Biochemist: Which surface of our target, a DUF5666 domain-containing protein, does the nanobody cover?

The target sequence is: MALYQFKSIISNNIGDSATDVYTVPAAKKSIIIGCSIANITKGNLPAEVKLVKADATEIHLALSTKIKGGTTTDFLAGKKLVMEAGDKINITGKVANGLDCVLSVLEDVD

The starting nanobody is: QVQLVESGGGLVQAGGSLRLSCAASGSTYDAFQKGWYRQAPGKQRELVATIVLDILTDYADSVKGRFTISRDNAKNTVYLQMNSLKPEDTAVYYCRHSTIRGGTEVDYWGQGTQVTVSS

Here is the predicted structure of the unmutated complex.
């Protein structure tokens, strides 16, 4: 029987290589309730954010959203995203170590 | 301060029905998860039903098809409709609200309501 807990998932120094910042545990569901990405550089940086399904289907949450230097952007805009087992959140920036990400997640822990 | 108050418990014959209510007193909070637990004498407390963000519901195998969880967001109230009651359902029933306060999870519990199912 599913019981959900709130978790923050933290990924720092995300660079220009595609990075899986979160994978839904096997046989579980998760609900993403926030996806904050900070540009930790002085210049504007684009971010690519994808939902990658377990069957490898990719859905862009953001193709190339510009984040002003030193600021944070929420990529869910207050919406909730239900994710199935094996689904991933994937982030790509344009420069090494340019982005930090915090996911706010309701995760089934049973 | 948030306080949860259960109501609707009582004595009922096997095969009967009861509807439990759990209302938050004081300030209204958007709980991300609400649940019903029960504890029979001499047993561990067990999760009976949950509802998450009005999207996902789940039930213990022992109550599937007989119990239904629902909520009324305008009243900040969660319900448990219990049908086809059995003596094994006799327990104190507690509600739980799981909230997020200051970036951390905060849980609230009610005091419980007794359900007694006679044969």

Structural biologist: It covers the target's N-terminal loop, M1 to L3, and a largely hydrophobic patch formed by strand residues Y4, F6, I31 and L106, along with K80 in a nearby loop. All structures and outcomes here are computed predictions, not measurements. Nanobody numbering simply runs along the chain.

Biochemist: Binder D58, in CDR2, rests against target M1 and hydrogen-bonds to the backbone of A2. Does the D58V variant lose or gain affinity relative to the start?

Structural biologist: It loses predicted affinity. No reliable pose emerges, but valine's side chain cannot hydrogen-bond, and it presumably offers too little in exchange.

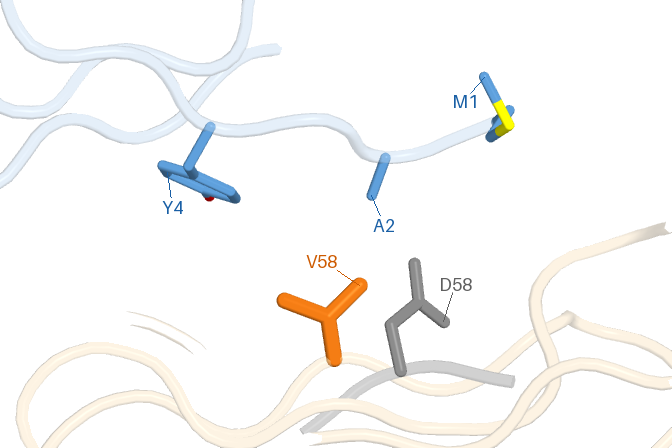
D58V, with the old side chain in gray, the new one in orange, and target M1, A2 and Y4 in blue. These views use one predicted model apiece and draw its polar contacts as dashes; the text counts only contacts that most of the models share.

Biochemist: Binder I55, also in CDR2, just grazes target V82. Does I55L make binding less effective?

Structural biologist: No, it is predicted to be about equally effective, so isoleucine stays. Leucine settles against target I31, apparently trading one modest hydrophobic contact for another.

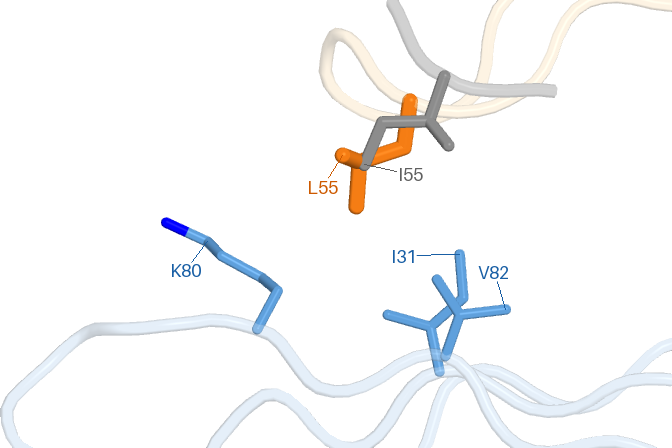
I55L with target I31, K80 and V82.

Biochemist: In CDR1, binder Q33 lies against target Y4 and hydrogen-bonds to its backbone. Does Q33A weaken binding?

Structural biologist: Yes, in the prediction it does. The variant's placement is uncertain, but cutting glutamine back to a methyl group probably sacrifices both polar bonding and packing.

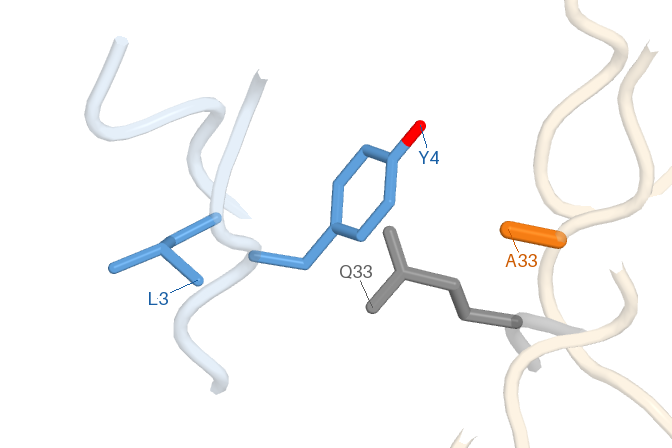
Q33A with target L3 and Y4.

Biochemist: Binder R96, in CDR3, only brushes target L3. What does R96I do to the strength of the complex?

Structural biologist: Nothing notable is predicted, and arginine is retained. Isoleucine finds no consistent partner on the target, suggesting that this position contributes little with either residue.

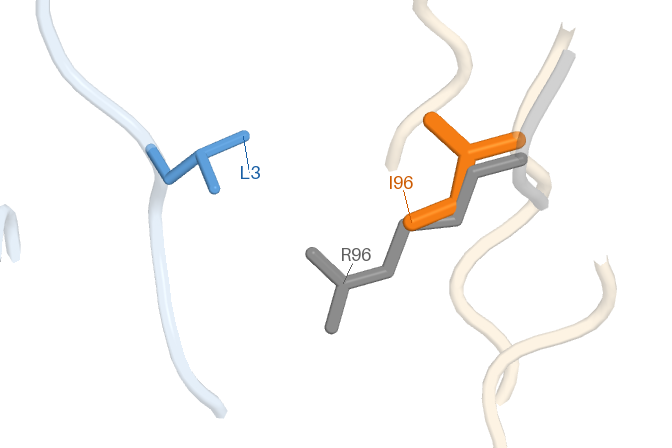
R96I with target L3.

Biochemist: Binder F32, in CDR1, sits against target F6 and L106. How would you characterise the impact of F32M on the bound state?

Structural biologist: The modelled bound state is greatly destabilised, with no dependable pose. Methionine is hydrophobic too, but its flexible chain may be a poor replacement for a flat, rigid ring.

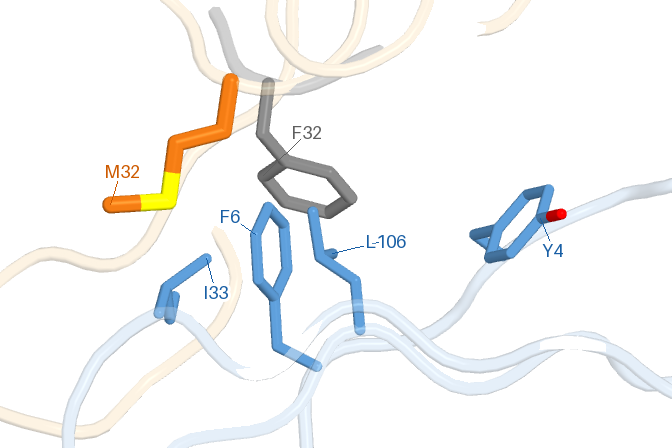
F32M with target Y4, F6, I33 and L106.

Biochemist: Binder L56, in CDR2, contacts target Y4 and I31. Does L56W lose or gain affinity against the running best, still the starting design?

Structural biologist: It loses a great deal of predicted affinity. Its contacts cannot be assigned with confidence, though tryptophan's fused rings may be too broad for this spot.

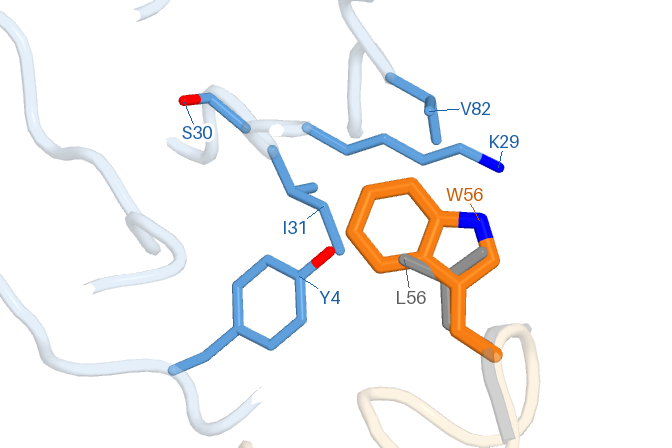
L56W laid onto the earlier design's pose, with target Y4, K29, I31 and V82.

Biochemist: Does F32Y, which adds a hydroxyl to the binder ring touching target F6 and L106, render the nanobody less effective at binding?

Structural biologist: Yes, far less effective, according to the prediction. There is no trustworthy pose to inspect. The hydroxyl might crowd the site, or become buried among nonpolar groups without a hydrogen-bond partner.

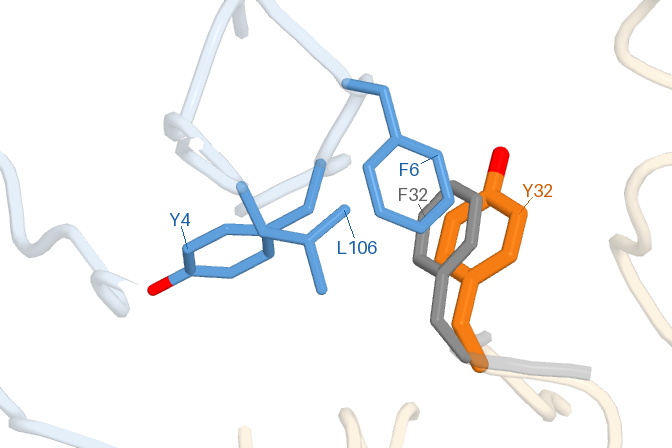
F32Y with target Y4, F6 and L106.

Biochemist: F32I swaps that same ring, beside target F6 and L106, for a branched aliphatic chain. Does it weaken binding?

Structural biologist: Yes, predicted binding falls sharply, and the docking is uncertain. Taken with methionine and tyrosine, this suggests that the site selects for phenylalanine's particular shape, beyond being greasy or aromatic.

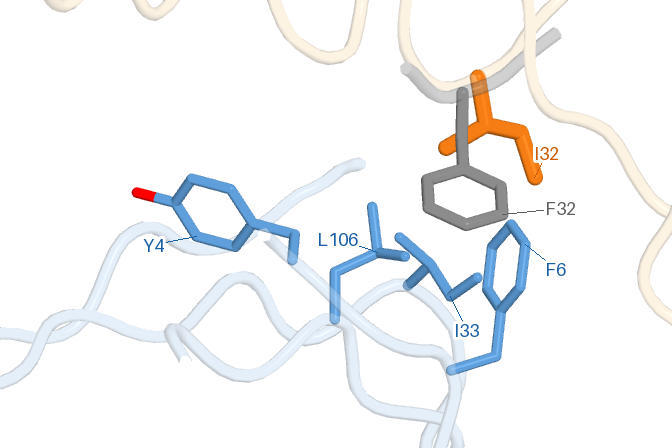
F32I with target Y4, F6, I33 and L106.

Biochemist: Binder T50, in CDR2, leans on target M1. What does T50S do to the strength of the complex?

Structural biologist: It weakens the modelled complex and leaves the pose unresolved. Serine keeps the hydroxyl but lacks the methyl group, which may supply packing or help hold the local strand geometry.

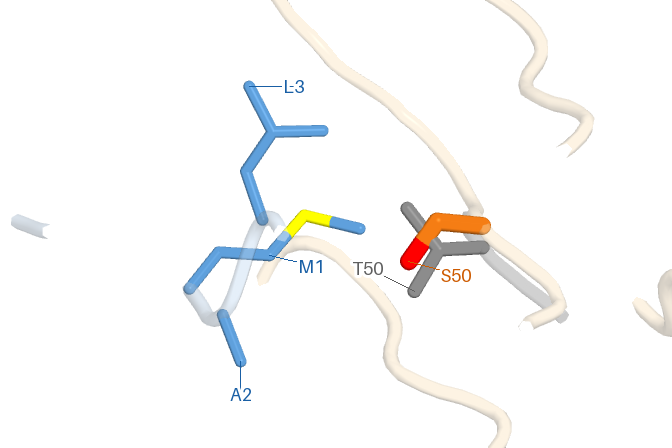
T50S with target M1, A2 and L3.

Biochemist: D58W puts a large aromatic in place of the binder aspartate that meets target M1 and the A2 backbone. How does it affect the bound state?

Structural biologist: The predicted bound state is stabilised, and this variant becomes the running best. W58 lies against target A2, giving up aspartate's hydrogen bond and M1 contact. Elsewhere, binder T50 now hydrogen-bonds to the A2 backbone and binder Q33 reaches target L3, while binder framework residue L47 loses touch with M1. The gain may come from this resettling of the target's N-terminus as well as from the ring itself.

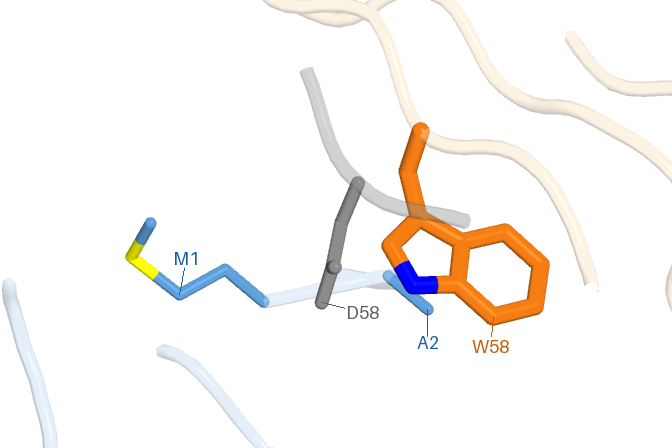
D58W with target M1 and A2.

Biochemist: With binder W58 now against target A2, does W58Y lose or gain affinity relative to the running best?

Structural biologist: It loses heavily in the prediction, so tryptophan stays. No convincing pose is found. Since neither valine nor tyrosine fares well here, the broad indole surface is probably what makes replacing aspartate worthwhile.

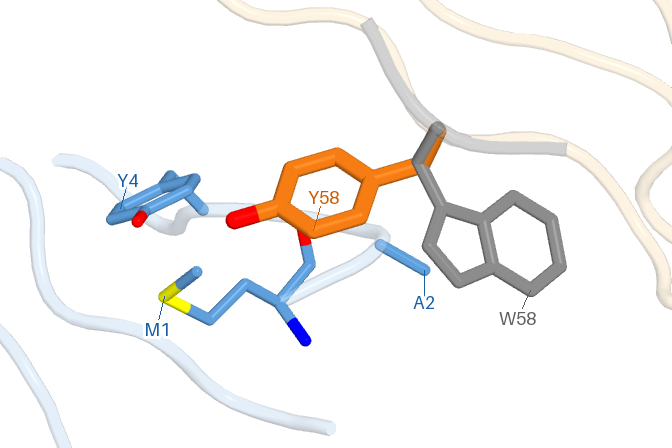
W58Y laid onto the earlier design's pose, with target M1, A2 and Y4.

Biochemist: In the running best, binder L56 only skims target Y4 and I31. Does L56M make binding less effective?

Structural biologist: No, computed binding is about the same, and the substitution is not kept. Methionine does rest on target I31, but it seems to offer much the same nonpolar coverage as leucine.

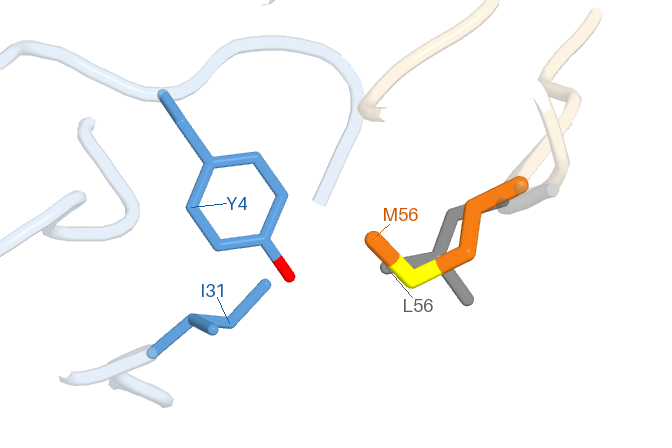
L56M with target Y4 and I31.

Biochemist: Binder E105, in CDR3, hydrogen-bonds to the backbone of target F6. Does E105Q weaken binding?

Structural biologist: No, predicted binding looks unaffected, and glutamate remains. Glutamine also bonds to the F6 backbone, which implies that the negative charge is dispensable for this contact.

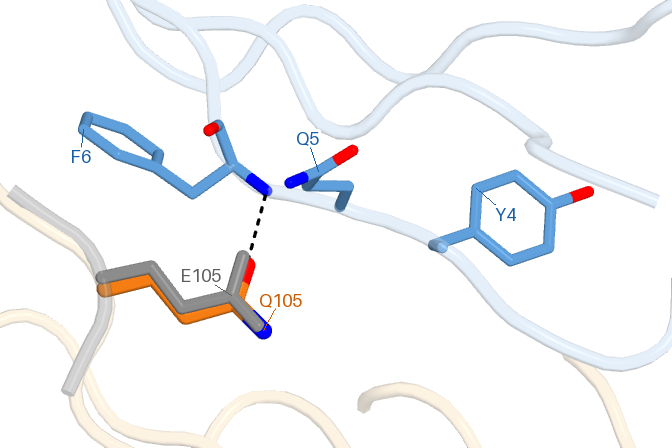
E105Q with target Y4, Q5 and F6.

Biochemist: Binder Q33 now touches target L3 and Y4 while still bonding to the Y4 backbone. What does Q33V do to the strength of the complex?

Structural biologist: It is expected to weaken it severely. The bound arrangement is unclear, but valine is short, branched and nonpolar, so it probably cannot reproduce glutamine's reach or polar contact.

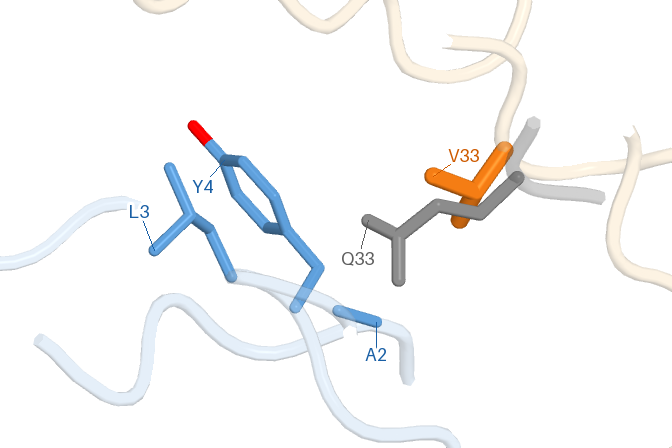
Q33V with target A2, L3 and Y4.

Biochemist: L56Y places a phenol ring where the binder's leucine makes glancing contact with target Y4 and I31. How would you characterise its impact on the bound state?

Structural biologist: The modelled bound state is stabilised, so L56Y joins D58W in the running best. Y56 fits against both Y4 and I31, and neighbouring binder I55 now engages target I31 and V82. A single ring may fill space that leucine and methionine leave open, without tryptophan's width. That comparison is imperfect, because the L56W variant still has D58.

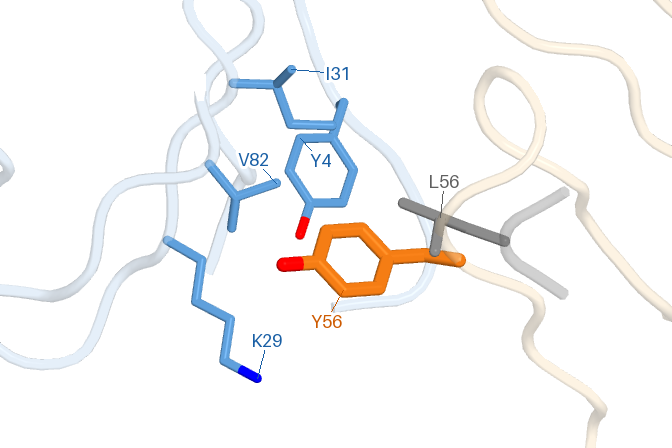
L56Y with target Y4, K29, I31 and V82.

Biochemist: Binder L53, in CDR2, nestles among target I31, K80 and L106. Does L53E lose or gain affinity relative to the running best?

Structural biologist: It loses predicted affinity, and leucine stays. Glutamate keeps those neighbours and even forms a salt bridge with K80. The likely catch is that stripping water from a carboxylate beside I31 and L106 costs more than the ion pair returns.

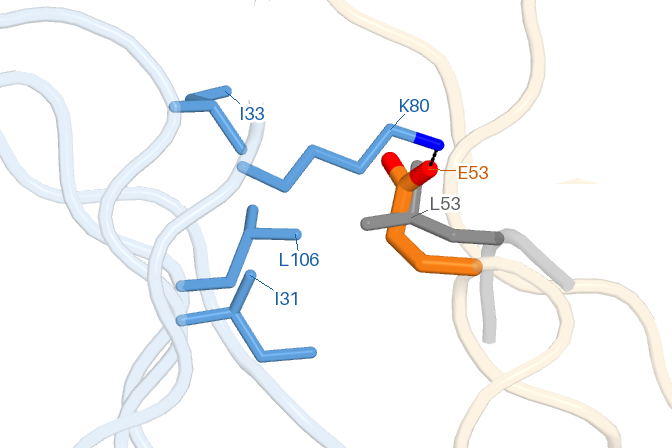
L53E with target I31, I33, K80 and L106.

Biochemist: Q33Y replaces the binder glutamine that contacts target L3, Y4 and the Y4 backbone. Does it make the nanobody less effective at binding?

Structural biologist: Yes, much less effective in the prediction, with no well-defined pose. Tyrosine can hydrogen-bond, but its bulk and geometry differ from glutamine's. Alongside alanine and valine, this points to a need for a slender polar side chain of the appropriate length.

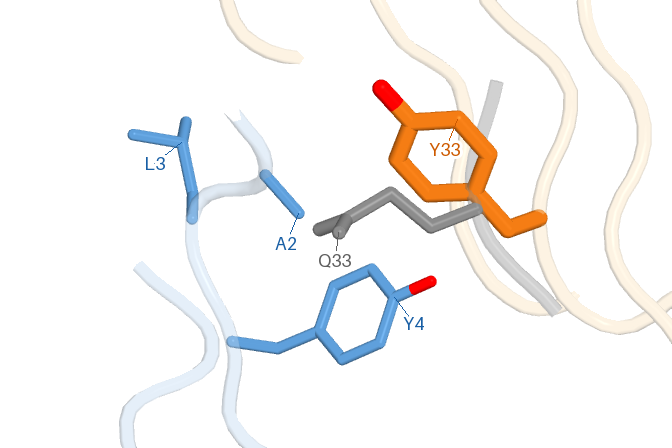
Q33Y with target A2, L3 and Y4.

Biochemist: F32A removes the binder ring that meets target F6 and L106. Does it weaken binding?

Structural biologist: Yes, computed binding drops steeply. The nanobody cannot be placed reliably, but a methyl group would presumably leave much of that hydrophobic patch uncovered.

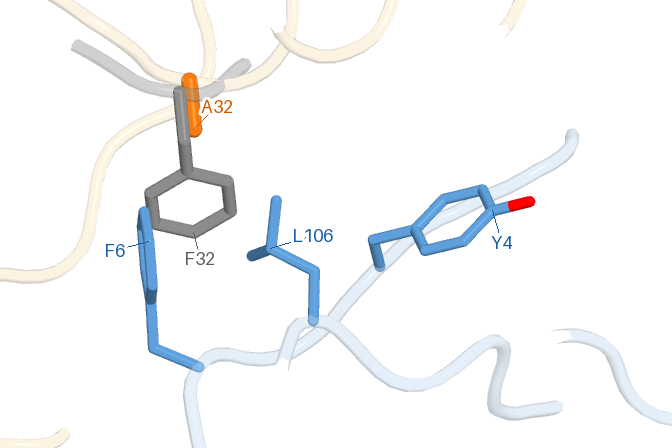
F32A with target Y4, F6 and L106.

Biochemist: Which design comes out best overall?

Structural biologist: The one carrying D58W and L56Y. It is predicted to bind far better than the start, with moderate confidence in the modelled interface.

Its sequence is: QVQLVESGGGLVQAGGSLRLSCAASGSTYDAFQKGWYRQAPGKQRELVATIVLDIYTWYADSVKGRFTISRDNAKNTVYLQMNSLKPEDTAVYYCRHSTIRGGTEVDYWGQGTQVTVSS

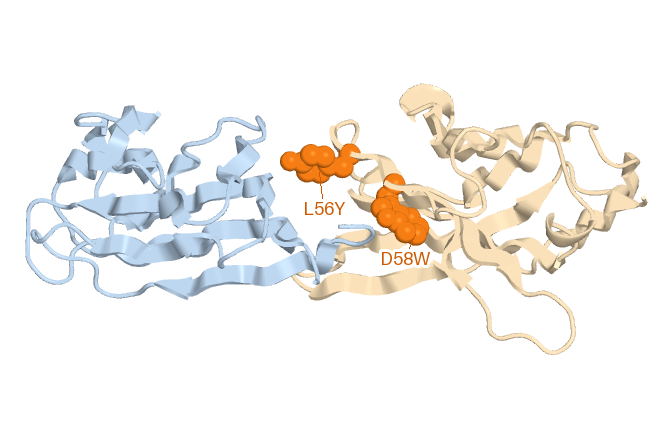
The whole final complex, with the target pale blue, the binder pale orange, and the side chains from L56Y and D58W as orange spheres.

Biochemist: What does this target want from a binder, then?

Structural biologist: The predictions favor closely fitted hydrophobic side chains, combined with hydrogen bonds to the target's backbone at A2, Y4 and F6. In the binder's CDR1, that means phenylalanine at 32, against target F6 and L106, and glutamine at 33, along target L3 and Y4. Every replacement tried at either position fares worse.

In CDR2, they favor threonine at 50 and tryptophan at 58, both meeting target A2, with leucine at 53 beside target I31 and L106, and tyrosine at 56 over target Y4 and I31. There is more latitude elsewhere in the binder: 55 accepts leucine, 96 accepts isoleucine, and 105 keeps its backbone hydrogen bond as glutamate or glutamine.

They argue against trimming binder position 50 to serine, putting glutamate at 53 even with a salt bridge available, or using valine at 58. Nor should aromatics be treated as interchangeable: avoid tyrosine at 32 or 58 and tryptophan at 56, because each site appears to need its own ring shape.